# Antibody Fv mutants against a DUF2960 domain-containing protein

Target, a DUF2960 domain-containing protein: MTHKVRYKFNGVAKEISFSYSRYRNMHEAVADAEGLDLTHFLQTEQRVATISKGKATVRNFRDAEFVKMGFTELYFLKNGQE

Starting Fv, numbered sequentially along each chain: VH: QVQLQESGPGLVKPSETLSLTCTVSGGSVSSDNSELGWIRQPPGKGLEWIGSIDSDGNTYYNPSLKSRVTISVDTSKNQFSLKMNSMTAADTAVYYCARVEDEPLDEDDDDGYRVKYYWGQGTLVTVSS VL: QSALTQPPSVSGAPGQRVAISCTGSSANSFLNRAIHWYQQLPRTAPKLLIYGNSNRASGVPDRFSGSQSGTSASLVITGLQPEDEADYFCQSGVGGNSPSVFGTGTKVTVL

Co-folded model of the target and the binder:
């Protein structure tokens, strides 16, 4: 089965299919689904990645910025999970 | 080991329909973590994505070809297929079937995954009267 | 229809570094999608080198690397070898609103 991502965008719950052949991460997938322009975010994320000591710092930055954009409850569905 | 093999006619007349089949061996065509696709390459030219079908049955097509392309899966034969209507000389190309899989290595994040790509060897389809 | 733009050719002597750019028309159609790189030797099917912008496929030497900056992705080959003479293509993954797209292709010549 294709991976699934669930999220809320401005309070509205949605679900999309996800694959690492299509997207680098679930954040970019949901931004694509909502038609959002990530140009400024990606420039800033790259700057954070350049100075950070680990991938967790970049992921935490990405999570926080997506909350500001209106994304909440963003997660992968695993097999059998509802 | 998953392997892909294209089969179908090497010669098609203008305005007729191309039907190609890709046979999957060493694995199931209907794997949950896979997407199946077709790519073509005119002789001496670059690669052109035709379309794909995901494990849920959703299809995605190159907009320039969408009106004349259908991709389908036959689980009973462990095959997937390309049908392309209204062939012209511009459609002469090597046609590849492909399968992409992703495999999470770590369930928590994006840095724990692997992508595998399998390509058929390609089949030349010539459109000529 | 948009394609990812690559230089038509690059060249280098053995042991040198070459870089291949892959440029999209906008961040949403390019940077929101995984970028893959393929090597195609003459008369063969393409072979995956790099997936998800920077991850090397199994069996690919570490002299191949990928990165992304802005609307451009890059494949870098260090320590250029005669066997690296091939065509190289980038590809964007399928999006919910848009198709997968291949780059225009780059021929690497080893001098």
């Amino acid at each position: 089965m294709t991976h699934k991502v669930r999220y809320k965008f401005n309070g509205v719950a949605k679900e999309i299919s996800f694959s690492y052949s299509r997207y680098r991460n679930m954040h970019e997938a949901v931004a694509d689904a909502e038609g959002l322009d990530l140009t400024h975010f990606l420039q800033t994320e790259q700057r954070v990645a350049t100075i950070s000591k680990g991938k967790a710092t970049v992921r935490n930055f990405r999570d926080a910025e997506f909350v500001k954009m209106g994304f909440t409850e963003l997660y992968f569905l695993k097999n059998g999970q509802e | 080991q998953v392997q892909l093999q294209e089969s179908g006619p090497g010669l098609v007349k203008p305005s007729e329909t191309l039907s190609l089949t890709c046979t999957v061996s060493g694995g199931s065509v209907s794997s949950d973590n896979s997407e199946l696709g077709w790519i073509r390459q005119p002789p001496g030219k670059g690669l052109e994505w035709i379309g794909s079908i995901d494990s849920d049955g959703n299809t995605y097509y190159n907009p320039s070809l969408k009106s004349r392309v259908t991709i389908s899966v036959d689980t009973s034969k462990n095959q997937f297929s390309l049908k392309m209507n209204s062939m012209t000389a511009a459609d002469t190309a090597v046609y590849y079937c492909a399968r992409v899989e992703d495999e999470p290595l770590d369930e928590d994040d994006d840095d724990g995954y692997r992508v595998k790509y399998y390509w058929g060897q390609g089949t030349l389809v010539t459109v000529s009267s | 229809q948009s394609a990812l733009t690559q230089p038509p050719s690059v060249s280098g002597a053995p042991g040198q570094r070459v870089a291949i750019s892959c440029t999209g028309s906008s961040a949403n159609s390019f940077l929101n999608r995984a970028i893959h790189w393929y090597q195609q030797l003459p008369r063969t099917a393409p072979k995956l080198l790099i997936y998800g912008n920077s991850n090397r496929a199994s069996g690919v030497p570490d002299r191949f690397s990928g990165s992304q900056s802005g609307t451009s992705a890059s494949l870098v080959i260090t320590g250029l070898q005669p066997e690296d003479e091939a065509d190289y293509f980038c590809q964007s993954g399928v999006g919910g609103n848009s198709p997968s797209v291949f780059g225009t292709g780059t021929k690497v010549t080893v001098l």

Every structure and outcome here is a model's prediction of the interface, and none was measured in a laboratory.

## CDR-H3 and the light-chain loops

The first mutant combined VH Asp110Pro and Val115His. Its predicted affinity was far lower than that of the baseline, the starting design. In CDR-H3, Asp110 had formed a salt bridge with target Arg62, and Val115 had packed against target Tyr20. Pro110 instead made a backbone hydrogen bond to Tyr20 and lay against target Phe76, while the more polar His115 only grazed the target. VH Asp111 took over the bridge, but VH Asp54 and Tyr60 lost their bonds to target Arg22. Either mutation could have been responsible.

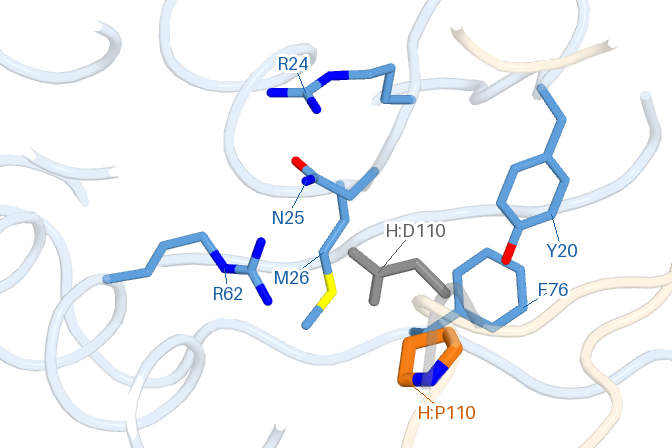
VH Asp110Pro near target Tyr20, Arg62 and Phe76, with the old side chain gray, the new one orange and target residues blue. Dashes in these pictures mark polar contacts in a single prediction; only those that persist from model to model count as bonds in the text.

If VL Gly52Tyr were made, the model indicated, binding would be severely compromised. This CDR-L2 glycine had only brushed target Arg24, and the tyrosine could not be placed with confidence. The position may have lacked room for an aromatic ring.

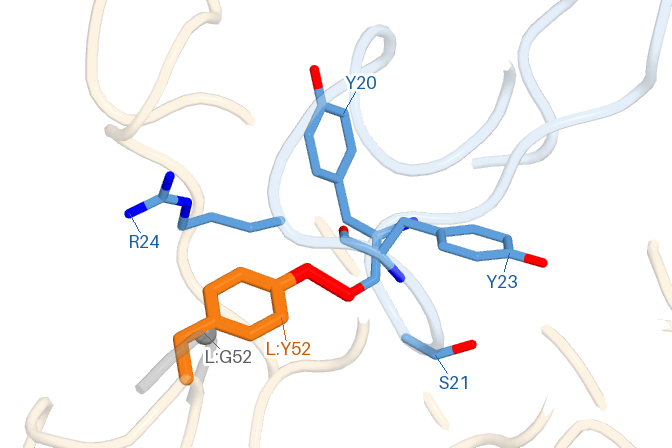
VL Gly52Tyr with target Tyr20, Ser21, Tyr23 and Arg24.

With VL Ala27Leu and Asn28Ser adopted together, the target was predicted to be held much more weakly. In CDR-L1, Ala27 had made little contact, but Asn28 had packed on target Asp37 and hydrogen-bonded to the backbone of target Leu36 and Leu38. Neither replacement kept a stable contact. Serine may have been too short, although the leucine could also have disturbed the loop.

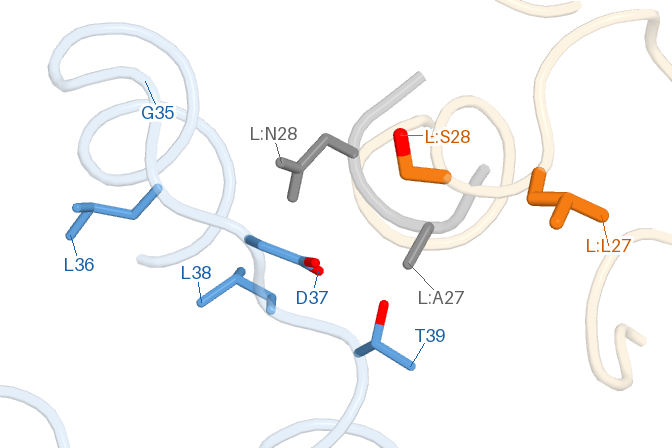
VL Ala27Leu and Asn28Ser beside target Leu36, Asp37, Leu38 and Thr39.

Upon VL Asn53Asp, the complex was expected to form less readily. The aspartate kept this CDR-L2 position's packing against target Arg24 and added a salt bridge to it. However, VL Asn28 lost its packing and both hydrogen bonds, suggesting that the local gain came at a cost elsewhere.

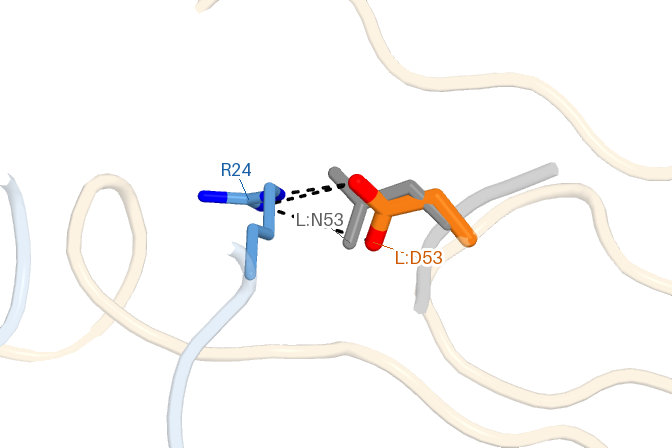
VL Asn53Asp beside target Arg24.

## Around target Tyr20, Ser21 and Arg22

As a result of VH Glu35Gln and Asp102Leu, much of the predicted affinity was lost. Glu35 in CDR-H1 had formed a salt bridge with target Arg22, while Asp102 in CDR-H3 had packed on target Tyr20 and hydrogen-bonded to its backbone. The mutant gave no reliable binding geometry. Glutamine lacks the charge for the first interaction and leucine the polar group for the second, so either could have mattered.

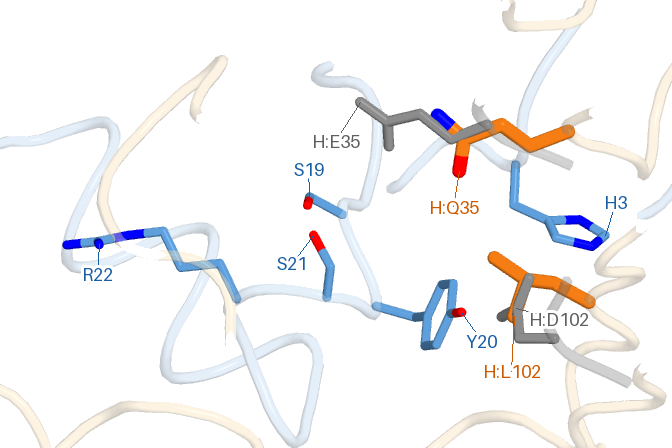
VH Glu35Gln and Asp102Leu with target Ser19, Tyr20, Ser21 and Arg22.

When VH Asp102Tyr and Asp110Leu were applied, modelled binding weakened sharply. Tyr102 still packed on target Tyr20, but its hydrogen bond moved to the backbone of target Ser21. Leu110 gave up the bridge to target Arg62 and scarcely reached target Arg59. VH Val100 and Val115 lost their packing too, perhaps because the two mutations reshaped CDR-H3.

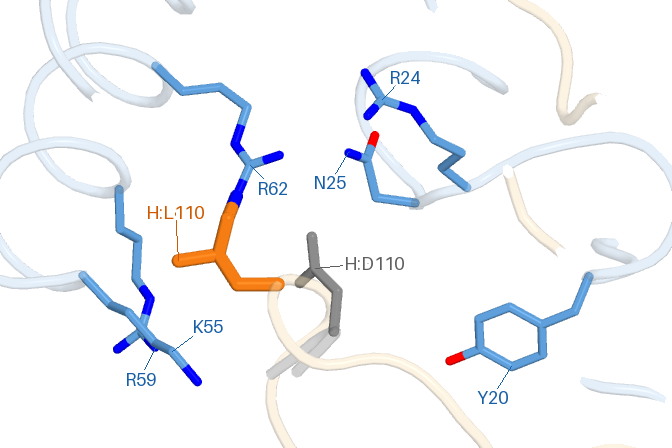
VH Asp110Leu near target Lys55, Arg59 and Arg62.

The VL Gly93Val mutant had a far lower predicted affinity than the baseline. Gly93 in CDR-L3 had lightly touched target Ser21 and Arg22, and the valine's placement was uncertain. Its branched side chain may have crowded this segment or strained a backbone conformation open to glycine.

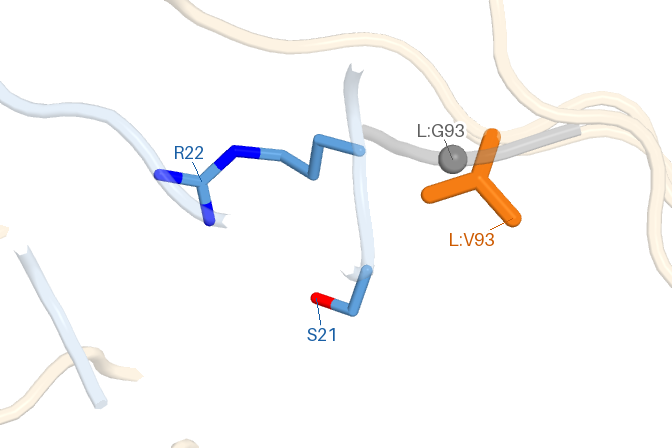
VL Gly93Val beside target Ser21 and Arg22.

## The target's N-terminus, Tyr20 and Asp32

If VH Ser55Tyr and VL Asn32His were made, predicted binding would be essentially untouched. Ser55 in CDR-H2 had packed on target Met1 and hydrogen-bonded to target Thr2, whereas tyrosine hardly met Thr2. In CDR-L1, His32 kept asparagine's packing on target Leu38 and added hydrogen bonds to target Asp32 and the backbone of target Leu36. These gains may have balanced the losses, which included contacts from VL Asn28, Arg33 and Gln68. Neither mutation was kept.

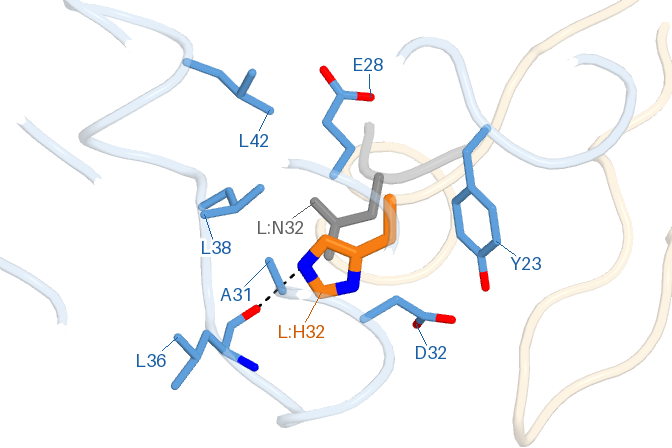
VL Asn32His with target Asp32, Leu36 and Leu38.

With VH Asp56Lys and Asp102Ile, the target was expected to be held far more weakly. Asp56 in CDR-H2 had formed a salt bridge with target Lys4, so a lysine there could have brought repulsion. Isoleucine could not supply Asp102's hydrogen bond to target Tyr20. The model settled on no dependable arrangement, and the two effects could not be separated.

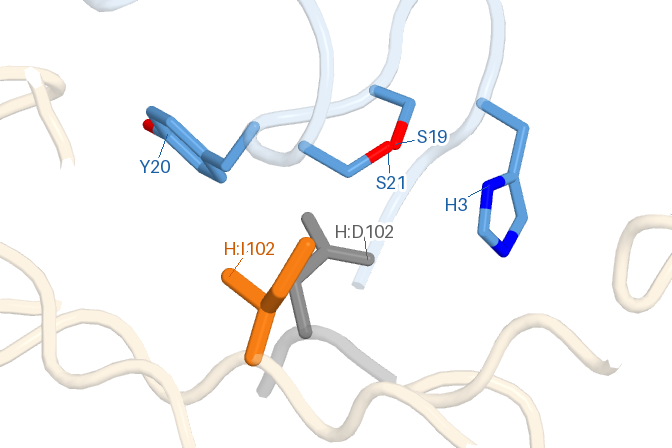
VH Asp102Ile with target His3, Ser19, Tyr20 and Ser21.

Upon VH Asp102Glu alone, the modelled complex formed less readily. Glutamate retained both interactions with target Tyr20 and added a hydrogen bond to target His3, but VL Asn28 lost its two hydrogen bonds. The local contacts did not explain the decline.

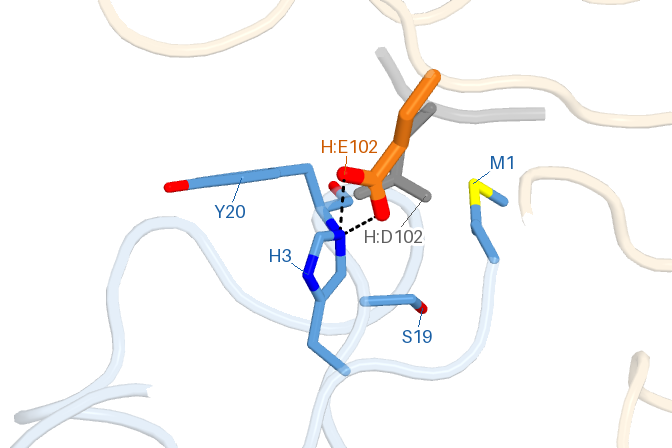
VH Asp102Glu near target His3, Ser19 and Tyr20.

As a result of VH Asp102Asn, predicted affinity was also lost. Asparagine kept the contacts with target Tyr20 and added hydrogen bonds to target Ser19 and the backbone of target Ser21, while the VL Asn28 bonds again disappeared. Since glutamate preserved the charge and asparagine the size, this position appeared to need both.

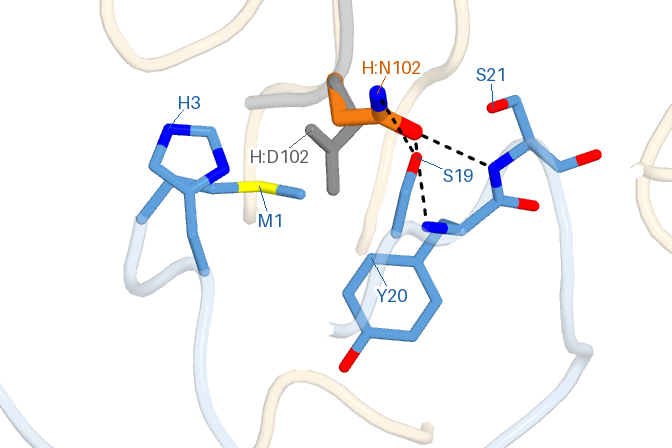
VH Asp102Asn near target Ser19, Tyr20 and Ser21.

## CDR-L3 beside target Tyr23 and Asp32

When VL Asn53Asp and Gly96Asp were applied together, computed binding persisted almost unchanged, and the baseline stood. Asp53 again formed a salt bridge with target Arg24, and Asp96 kept glycine's backbone hydrogen bonds to target Tyr23 and Asp32. Because Asn53Asp alone had been unfavorable, Asp96 seemed to offset it, though it made no new contact of its own.

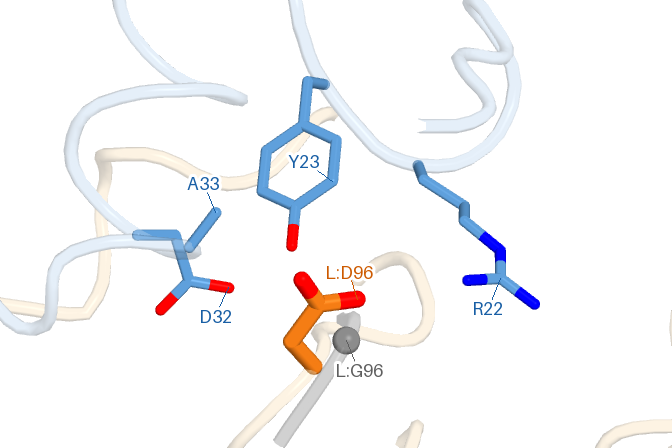
VL Gly96Asp with target Arg22, Tyr23, Asp32 and Ala33.

The VL Gly96Ser mutant had a higher predicted affinity than the baseline. Serine preserved both backbone hydrogen bonds, added a side-chain bond to target Tyr23 and packed on target Asp32 and Ala33. A small polar side chain plausibly filled space that glycine had left empty. Although VL Asn28 lost its bond to target Leu36, this mutant became the baseline.

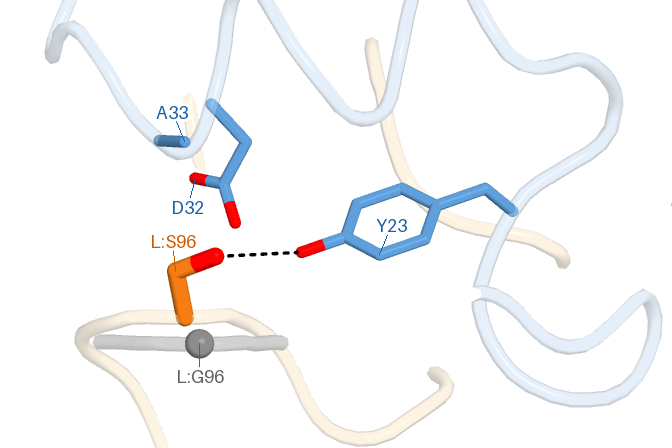
VL Gly96Ser with target Tyr23, Asp32 and Ala33.

## Target His3 and the CDR1 loops

If VH Asn33Tyr and Pro104Ile were added, the model indicated, binding would be improved. Asn33 in CDR-H1 had only skimmed target Thr2, and Pro104 in CDR-H3 had hardly reached target His3. Tyr33 packed along target Met1, Thr2 and His3, hydrogen-bonding to the Met1 backbone and to target Asn79. Ile104 nestled against target His3, Tyr20 and Phe76.

The larger side chains probably buried more surface, though their separate contributions were unknown. VH Ser55 and Asp56 also gained contacts with the target's N-terminus, while VH Tyr60 lost its hydrogen bond to target Arg22. Both mutations joined VL Ser96 in the baseline.

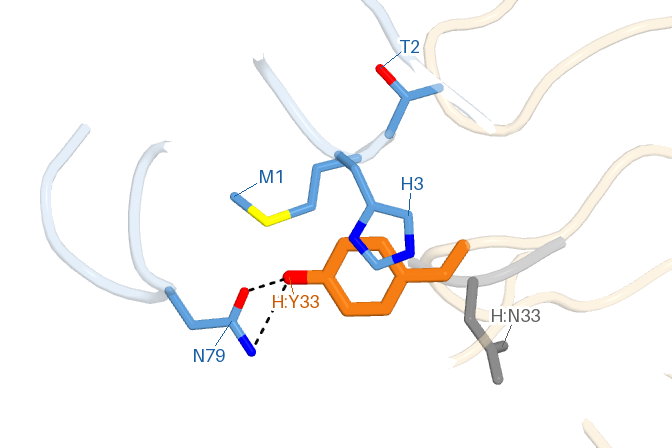
VH Asn33Tyr with target Met1, Thr2, His3 and Asn79.

With VL Arg33Tyr, the target was predicted to be held about equally tightly. In this baseline, Arg33 formed a salt bridge with target Asp32. Tyrosine replaced it with a hydrogen bond and packed on target Tyr23 and Asp32, but VL Ala34 and Val94 lost their packing on target Arg22, and VL Ser96 lost its backbone bond to Tyr23. The exchange appeared even, and arginine was retained.

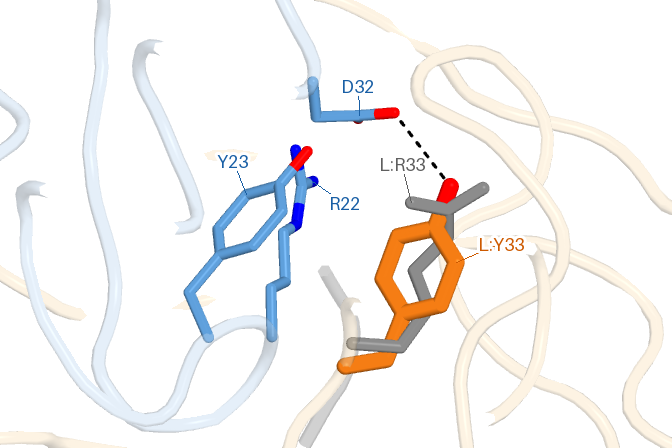
VL Arg33Tyr with target Arg22, Tyr23 and Asp32.

## What the target wants from a binder

The best design carried VH Asn33Tyr, VH Pro104Ile and VL Gly96Ser. Its predicted binding was far better than that of the starting design, and its interface was modelled with confidence.

Final Fv: VH: QVQLQESGPGLVKPSETLSLTCTVSGGSVSSDYSELGWIRQPPGKGLEWIGSIDSDGNTYYNPSLKSRVTISVDTSKNQFSLKMNSMTAADTAVYYCARVEDEILDEDDDDGYRVKYYWGQGTLVTVSS VL: QSALTQPPSVSGAPGQRVAISCTGSSANSFLNRAIHWYQQLPRTAPKLLIYGNSNRASGVPDRFSGSQSGTSASLVITGLQPEDEADYFCQSGVGSNSPSVFGTGTKVTVL

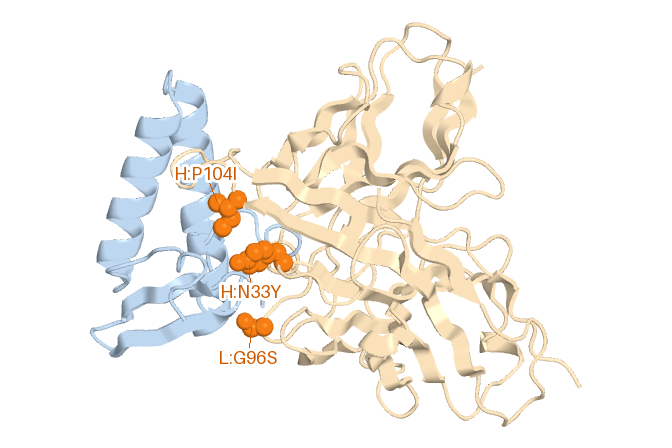
The final complex, with the target pale blue, the binder pale orange and the side chains that differ from the start as orange spheres.

The predictions favored a binder that enclosed the target loop from Ser19 to Arg24. Aspartate at VH 102, hydrogen-bonded to target His3, Ser19 and Tyr20, was preferred over both of its closest analogues. VH Tyr113 and Val115 packed on target Tyr20, and VL Ala34 and His36 bonded to the loop's backbone. Acidic side chains met the target's basic ones: VH Glu35 paired with Arg22, Asp56 with Lys4, Glu107 with Lys78, Asp110 with Arg62, and both Asp109 and Asp111 with Lys55.

Added bulk was favored as an aromatic residue at VH 33 together with an aliphatic one at VH 104, covering the target's N-terminus and Phe76. VL 96 suited a small polar residue, and VL 33 accepted either arginine or tyrosine.

The predictions argued against tyrosine at VL Gly52, valine at VL Gly93, and the paired mutations that removed VH acids or replaced VL Ala27 and Asn28. They also gave no automatic reward for an extra salt bridge or hydrogen bond, so each new contact was best judged against what changed across the rest of the interface.